Scientist: The target is an AcrR-family DNA-binding transcriptional regulator from Acinetobacter: MNKKKIAKTETGMNPPKQSRTHRRVMQVIQTAEKLLVKMGLESISIPEIANASNIPRASIYQFFPTKYDLLHHMAQLHLQKLVSLLKEAGLNVIREHPHESMAAYGRMVAAAVIETTAKFYNESAVARLLILSGPLNRQVYLRHQMELKQFSQDLRDALKAIRVDDYLPQQPDSMLIIIEMIFTCMKHGYYTEDRISERICEEAYRLATAYLNALKEDQFSLKAQRAATTQSETKNQSNQLLLTYN

The starting design is a 73-residue minibinder: SAYAKLSPADQKTFFESKRFLRGLLKRDGKPVSIDDISDDEMTAAMQSLSPAGRKQFYAALAFFSEHPEAVNE

Structure prediction before any mutation:
Amino acid sequence: MNKKKIAKTETGMNPPKQSRTHRRVMQVIQTAEKLLVKMGLESISIPEIANASNIPRASIYQFFPTKYDLLHHMAQLHLQKLVSLLKEAGLNVIREHPHESMAAYGRMVAAAVIETTAKFYNESAVARLLILSGPLNRQVYLRHQMELKQFSQDLRDALKAIRVDDYLPQQPDSMLIIIEMIFTCMKHGYYTEDRISERICEEAYRLATAYLNALKEDQFSLKAQRAATTQSETKNQSNQLLLTYN
Amino acid sequence: SAYAKLSPADQKTFFESKRFLRGLLKRDGKPVSIDDISDDEMTAAMQSLSPAGRKQFYAALAFFSEHPEAVNE
């Protein structure tokens, strides 16, 4: 009796149970991504994924009891990948262009974020379907916001390390607002054109730079108001002393 | 029988998990196997559960995953 099974390969390799479980979950996700492109959000089902992956339904339901649990998990994975790409692109701008003004870094980072985001969605029908047209629940959104908050802090830390005066407001976080405006443009482009066109990217850049310019103008105005107030207070003190000594 | 080879504790867990799934997964008031449940039926079942109920569901499936022979008789 001679049994030549894949189980002996697993025994010889002896991966941890957690690693084997991760491979099963990844196989489900990979199968679901292929089927999602072929069938769309409404038609995809756990039974179809089980059949296509040769993973029993019960094993899939163990991790994803409903198809929405699976779709939301997949959306979170794609959003994490996007944030990783944004971090790389944004930090590279700061590292590769020493000796720029904060306004210039703002524009260059915004351009890099727009380009990276547009490329990400244009290259992935799965990401477009899951994120731009799919139902995001509150939990996925809030986790994504936490990751974007960390990205914003990483950018501010990098600017601080090269001694650039980061005058952008942190409350509300102006960098996060710019990123949300860019995402809204991407969603609009997808809904109206089924892709992220160069024209939509130009509008995103127009919005980002207009907001950055407004924030720069606000900081200039606040500094002028502080200087005028200090000069007025100094002048009043001097006038009081002159009146006293007259 | 694979069931009979389970420890007494695992036999109790098997019965409790099976009863839970049979009570949860229904079509027209009758139990439906997890292998036959539709997406809509599974969604409705999961929406009916408290957070504690969802934990119990995961525990039941984890148990059956670890004892596949007992599930199939």
């Amino acid at each position: 009796m001679n049994k030549k099974k894949i189980a002996k390969t697993e025994t010889g390799m002896n991966p941890p149970k957690q690693s084997r479980t991760h491979r099963r979950v990844m196989q489900v996700i990979q199968t679901a991504e292929k089927l999602l492109v072929k069938m769309g959000l409404e038609s995809i089902s756990i039974p179809e994924i089980a059949n296509a992956s040769n993973i029993p339904r019960a094993s899939i339901y163990q991790f994803f009891p409903t198809k929405y649990d699976l779709l939301h998990h997949m959306a979170q994975l794609h959003l994490q990948k996007l944030v990783s790409l944004l971090k790389e692109a944004g930090l590279n701008v700061i590292r590769e262009h020493p000796h720029e003004s904060m306004a210039a870094y703002g524009r260059m980072v915004a351009a890099a974020v727009i380009e990276t985001t547009a490329k990400f969605y244009n290259e992935s029908a799965v990401a477009r379907l899951l994120i731009l047209s799919g139902p995001l629940n509150r939990q996925v959104y809030l986790r994504h916001q936490m990751e974007l908050k960390q990205f914003s802090q990483d950018l501010r830390d990098a600017l601080k390390a090269i001694r650039v005066d980061d005058y952008l407001p942190q409350q509300p976080d102006s960098m996060l607002i710019i990123i949300e405006m860019i995402f809204t443009c991407m969603k609009h482009g997808y809904y109206t054109e089924d892709r992220i066109s160069e024209r939509i990217c130009e509008e995103a850049y127009r919005l980002a730079t207009a907001y950055l310019n407004a924030l720069k103008e606000d900081q200039f105005s606040l500094k002028a108001q502080r200087a005028a107030t200090t000069q007025s207070e100094t002048k009043n003190q001097s006038n009081q002393l002159l009146l006293t000594y007259n | 029988s694979a069931y009979a080879k389970l420890s007494p504790a695992d036999q109790k867990t098997f019965f409790e998990s099976k009863r839970f799934l049979r009570g949860l997964l229904k079509r027209d008031g009758k139990p439906v196997s997890i292998d036959d449940i539709s997406d809509d039926e599974m969604t409705a079942a999961m929406q009916s559960l408290s957070p504690a109920g969802r934990k119990q569901f995961y525990a039941a499936l984890a148990f059956f995953s670890e004892h596949p022979e007992a599930v199939n008789e």

Where do they meet?

Colleague: At a mostly helical site. A binder loop and helices 2 and 3 cover target Y61, Q62, P65 and T66, with further contacts to target K17, S45, I46, R57 and D69. The structures and changes in binding are all computed, and none is measured.

Scientist: Binder loop residue I34 rests against target Y61, and R54 in binder helix 3 forms a salt bridge with target D69. I34Y with R54T would impair recognition. True?

Colleague: True, predicted recognition is greatly impaired. The candidate has no reliable placement, so the start remains the parent sequence, the one we build on. Either crowding at 34 or the missing charge at 54 could be responsible.

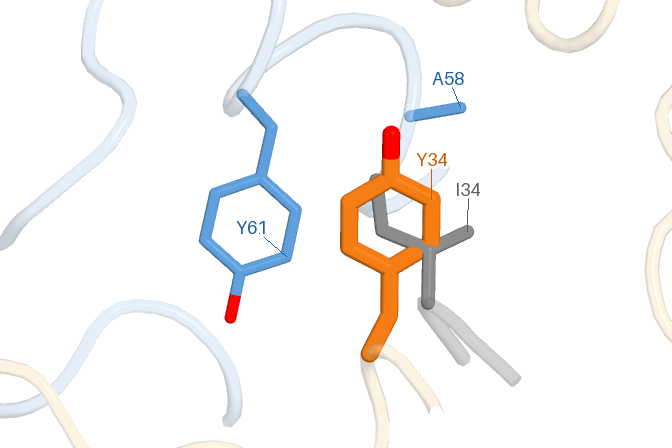
Binder I34Y beside target A58 and Y61, with the old side chain gray, the new one orange and target residues blue. The close-ups each come from a single predicted structure, whose polar contacts are dashed; the text counts only contacts that most of the models share.

Scientist: In that binder loop, D35 has a backbone hydrogen bond with target R57. Does D35L weaken binding?

Colleague: Yes, predicted binding falls sharply, and the bound arrangement becomes uncertain. Leucine has the same backbone, so aspartate's side chain may help shape the loop or attract the arginine.

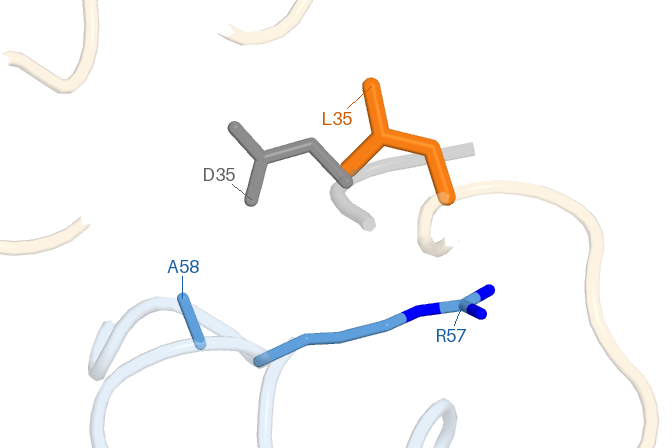
Binder D35L near target R57 and A58.

Scientist: Could you help me understand how I34K, replacing the isoleucine against target Y61, affects recognition?

Colleague: Predicted recognition suffers badly, with no dependable docking. A flexible, charged lysine is probably a poor substitute for a compact hydrophobic group against an aromatic ring.

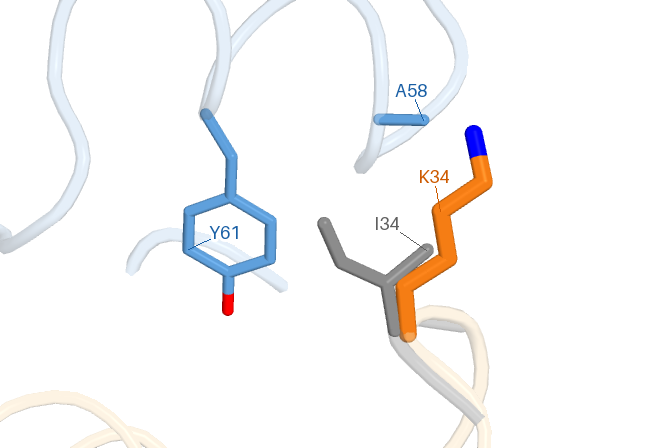
Binder I34K laid onto the parent's pose, with target A58 and Y61.

Scientist: Binder loop residue I37 touches target Y61 and has a backbone hydrogen bond with target R57. D39, in binder helix 2, meets target S45 and I46 and hydrogen-bonds to the latter's backbone. I37T with D39L would impair recognition. True?

Colleague: True, the predicted loss is large, and no clear binding mode emerges. Threonine offers less hydrophobic surface, and leucine's side chain cannot hydrogen-bond. Either could matter.

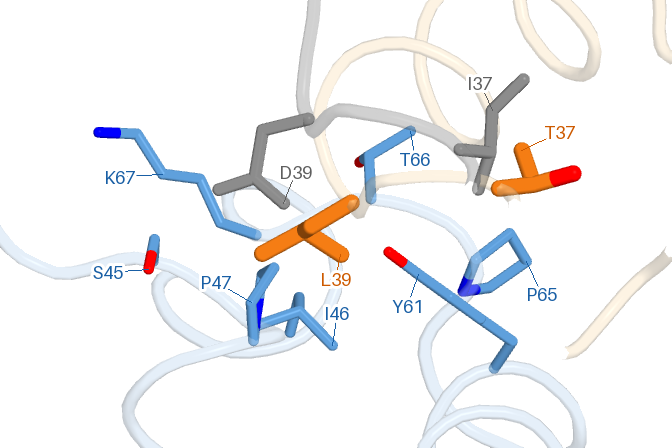
Binder I37T and D39L laid onto the parent's pose, with target residues including S45, I46 and Y61.

Scientist: Back at binder D35 and its backbone bond with target R57, does D35Y weaken binding?

Colleague: Yes, it is predicted to, though the drop is less severe than with leucine. The placement is again unreliable. Both replacements are larger and uncharged, suggesting that a small acidic residue suits this spot.

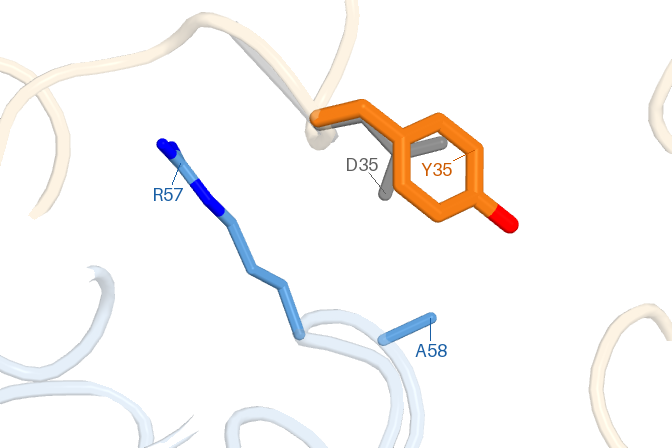
Binder D35Y near target R57 and A58.

Scientist: Binder I37 meets target R57 and Y61, while M46 in binder helix 2 lies against target P65 and T66. How do I37K and M46R together affect recognition?

Colleague: It suffers greatly in the prediction, leaving no contacts to trust. Burying positive charges where hydrophobic side chains sat may be costly, but the pair doesn't show which mutation matters more.

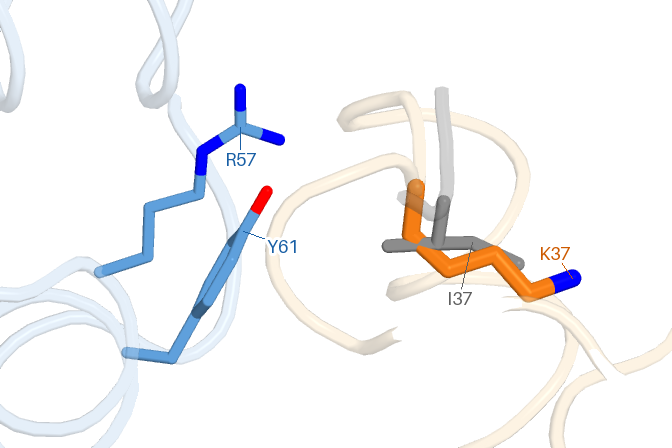
Binder I37K with target R57 and Y61.

Scientist: M42, in binder helix 2, also leans on target Y61. M42W would impair recognition. True?

Colleague: True, a severe loss is predicted, with no settled position on the target. The rigid indole may not fit a space that methionine can bend into.

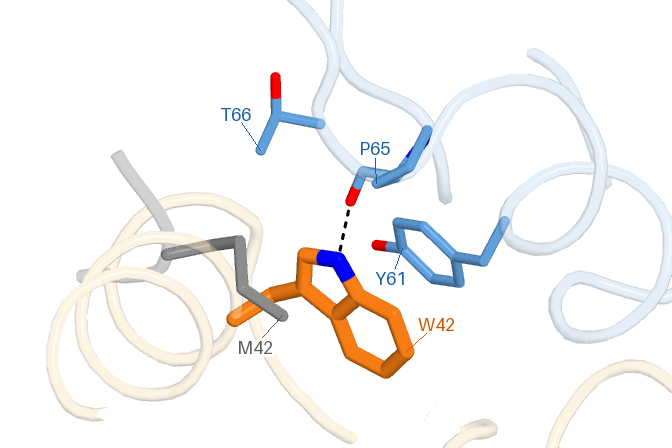
Binder M42W with target Y61, P65 and T66.

Scientist: Does M42Y, at the same contact with target Y61, weaken binding?

Colleague: Yes, predicted binding is far weaker and the geometry is again doubtful. A smaller ring also fares badly, which suggests a need for methionine's slim shape.

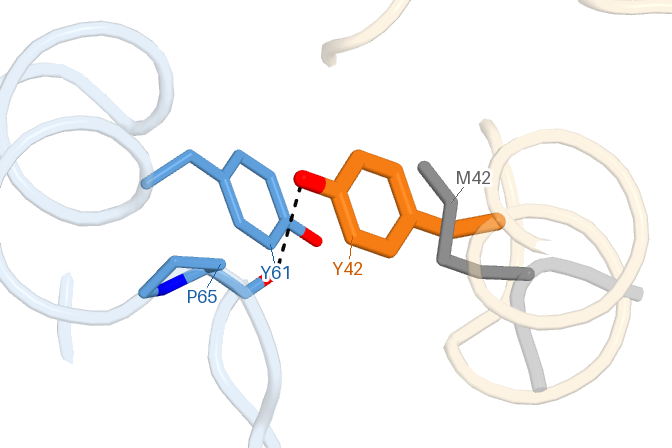
Binder M42Y with target Y61 and P65.

Scientist: I wonder about I37D with M42F. Both original binder residues touch target Y61, and I37 also bonds with target R57. What happens to recognition?

Colleague: It is expected to suffer greatly, and no convincing complex forms. That fits a dislike of rings at 42, but the charge at 37 could explain it alone. The parent sequence is still the start.

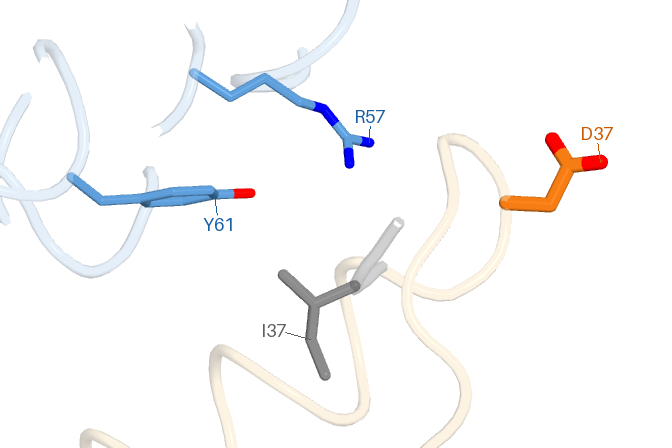
Binder I37D laid onto the parent's pose, with target R57 and Y61.

Scientist: Y58, in binder helix 3, sits against target Q62 and P65. Y58R would impair recognition. True?

Colleague: Not true; predicted recognition improves, and Y58R enters the parent sequence. The arginine only grazes target Q62, so the contacts don't explain the gain.

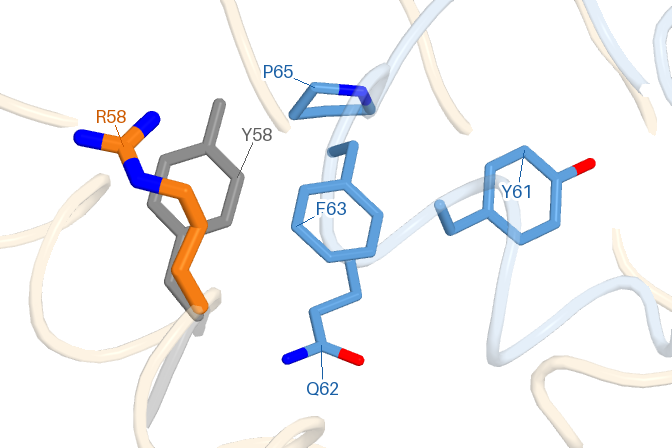
Binder Y58R with target Y61, Q62, F63 and P65.

Scientist: Does I37R alone weaken binding, given that binder I37 meets target R57 and Y61?

Colleague: Yes, greatly in the prediction, and the candidate cannot be placed with confidence. This isolates position 37, where every replacement has been polar or charged. Isoleucine's hydrophobic contact probably helps seat the loop, and the parent sequence keeps it.

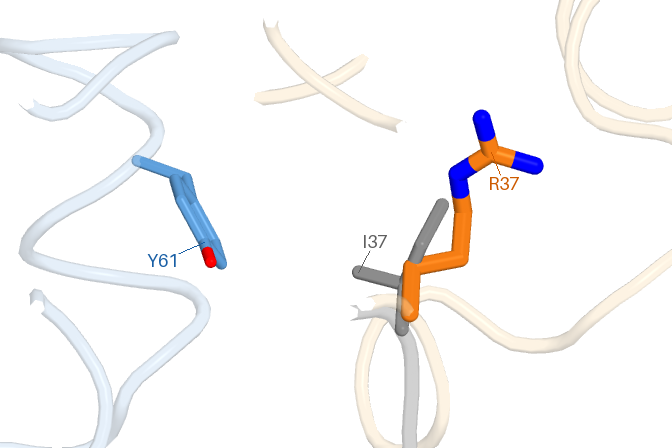
Binder I37R beside target Y61.

Scientist: E66, in binder helix 3, forms a salt bridge with target K17. Could you explain the effect of E66D on recognition?

Colleague: Predicted recognition improves, and the mutation is carried forward. The salt bridge persists, binder I34 gains a backbone hydrogen bond with target R57, and binder L61 and A62 gain contacts with target A58 and Q62, respectively. The shorter acid may let the binder settle closer.

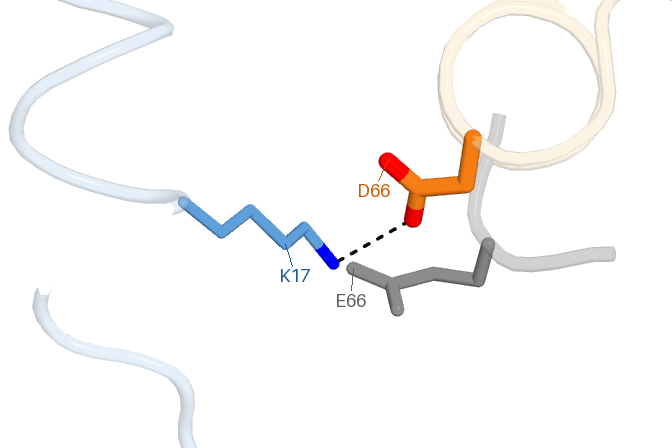
Binder E66D beside target K17.

Scientist: Binder M46 touches target P65 and T66, and L61 in binder helix 3 touches target A58, Y61 and Q62. M46W with L61M would impair recognition. True?

Colleague: Not true; recognition is predicted to improve, and both join the parent sequence. Each position keeps its partners. Binder I34 now also nestles against target R57 and A58, and binder R58 against target P65, although the salt bridge from binder R54 to target D69 is lost. Tryptophan may cover the proline well, and methionine may adapt better than leucine, but neither can be credited separately.

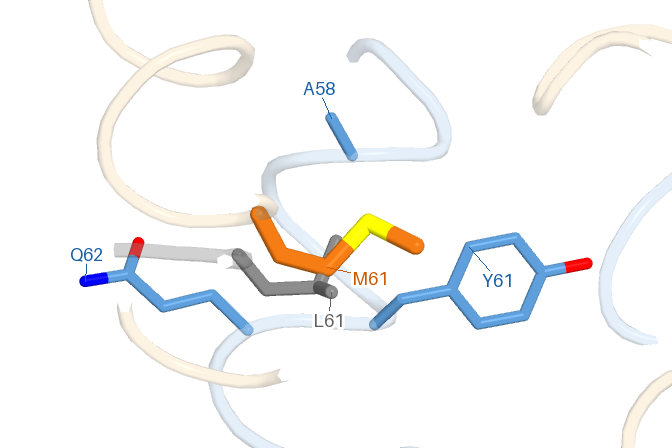
Binder L61M with target A58, Y61 and Q62.

Scientist: Binder D39 now lies against target S45 and K67, still hydrogen-bonded to the backbone of target I46. Does D39F weaken binding?

Colleague: Yes, predicted binding is much weaker, so D39 stays. Phenylalanine retains only the contact with target K67, and binder I34 and I37 lose their backbone bonds with target R57. Replacing a small polar anchor with a ring may shift the neighbouring loop.

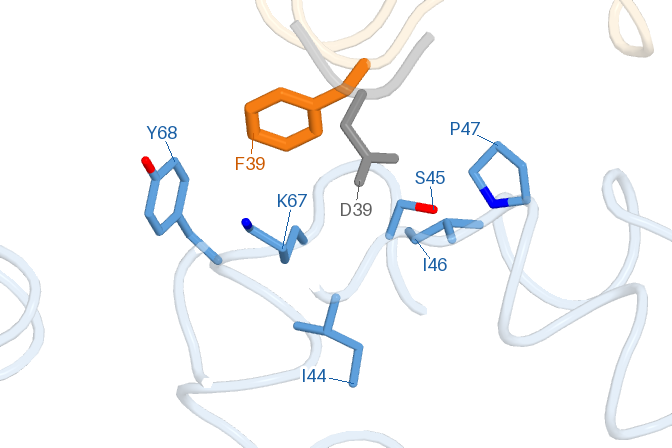
Binder D39F with target residues including S45, I46 and K67.

Scientist: In binder helix 3, F57 contacts target Y61 and P65, while M61 contacts target A58, Y61 and Q62. How does recognition fare with F57T and M61I?

Colleague: It suffers heavily in the prediction, and neither is kept. Binder I61 retains the same partners, but T57 makes no lasting contact. Binder I34 loses its hold on target R57, and binder S65 loses a hydrogen bond to target R24 while gaining contact with target A58. A gap left by phenylalanine is a plausible cause, though branching at 61 could contribute.

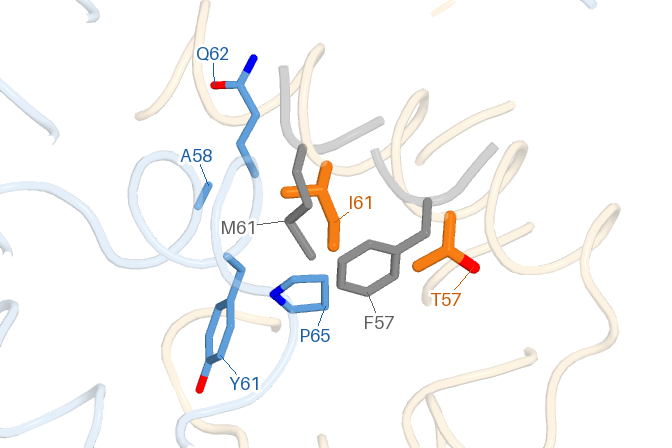
Binder F57T and M61I with target A58, Y61, Q62 and P65.

Scientist: Binder loop residue D36 only brushes target R57. D36Q would impair recognition. True?

Colleague: Not true; predicted recognition stays about level. Glutamine makes the same glancing contact, so this side chain probably contributes little. The parent sequence is unchanged.

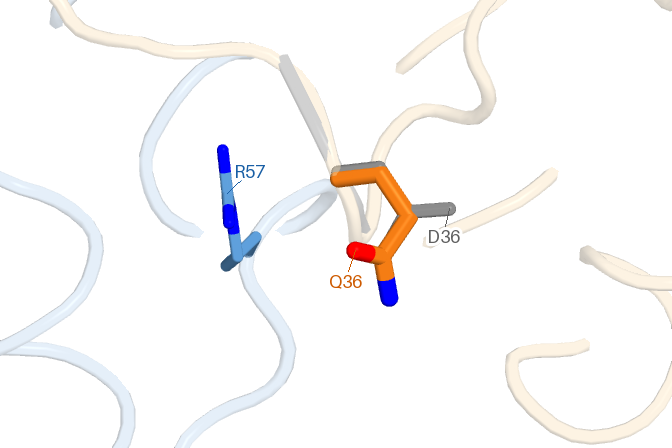
Binder D36Q beside target R57.

Scientist: Which candidate is best overall?

Colleague: The one carrying M46W, Y58R, L61M and E66D: SAYAKLSPADQKTFFESKRFLRGLLKRDGKPVSIDDISDDEMTAAWQSLSPAGRKQFRAAMAFFSDHPEAVNE

Its predicted binding is far better than the start's, and its interface is confidently modelled.

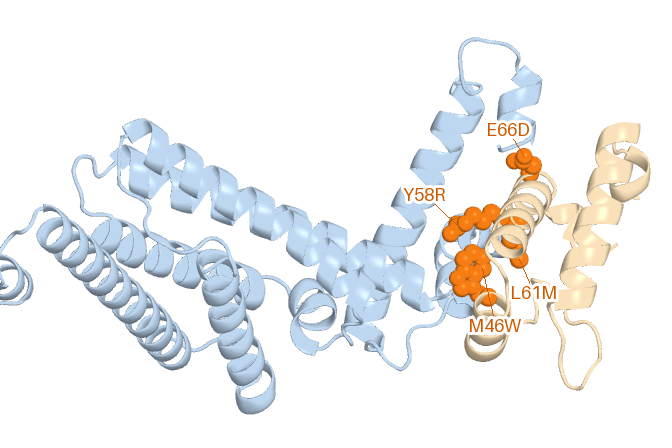
The whole final complex, with the target pale blue, the binder pale orange and side chains that differ from the start as orange spheres.

Scientist: What does this target want from a binder?

Colleague: The predictions favor a hydrophobic cluster around target Y61, made of binder I34, I37, M42, F57 and M61, with binder W46 covering target P65 and T66. Support for W46 and M61 comes as a pair.

Around that cluster, they favor backbone hydrogen bonds between binder positions 34, 35 and 37 and target R57, along with short acids: binder D35 near that arginine, D39 at the backbone of target I46, and D66 opposite target K17. Arginine is preferred to tyrosine at binder 58, where it finally hydrogen-bonds to the backbone of target Q62. Binder S65 adds hydrogen bonds to target R24 and S59, while the salt bridge to target D69 appears dispensable.

On the binder, the predictions argue against charge at 34 or 37, aromatic rings at 42, and bulky uncharged residues at 35 or 39. Less certainly, they also discourage shrinking F57.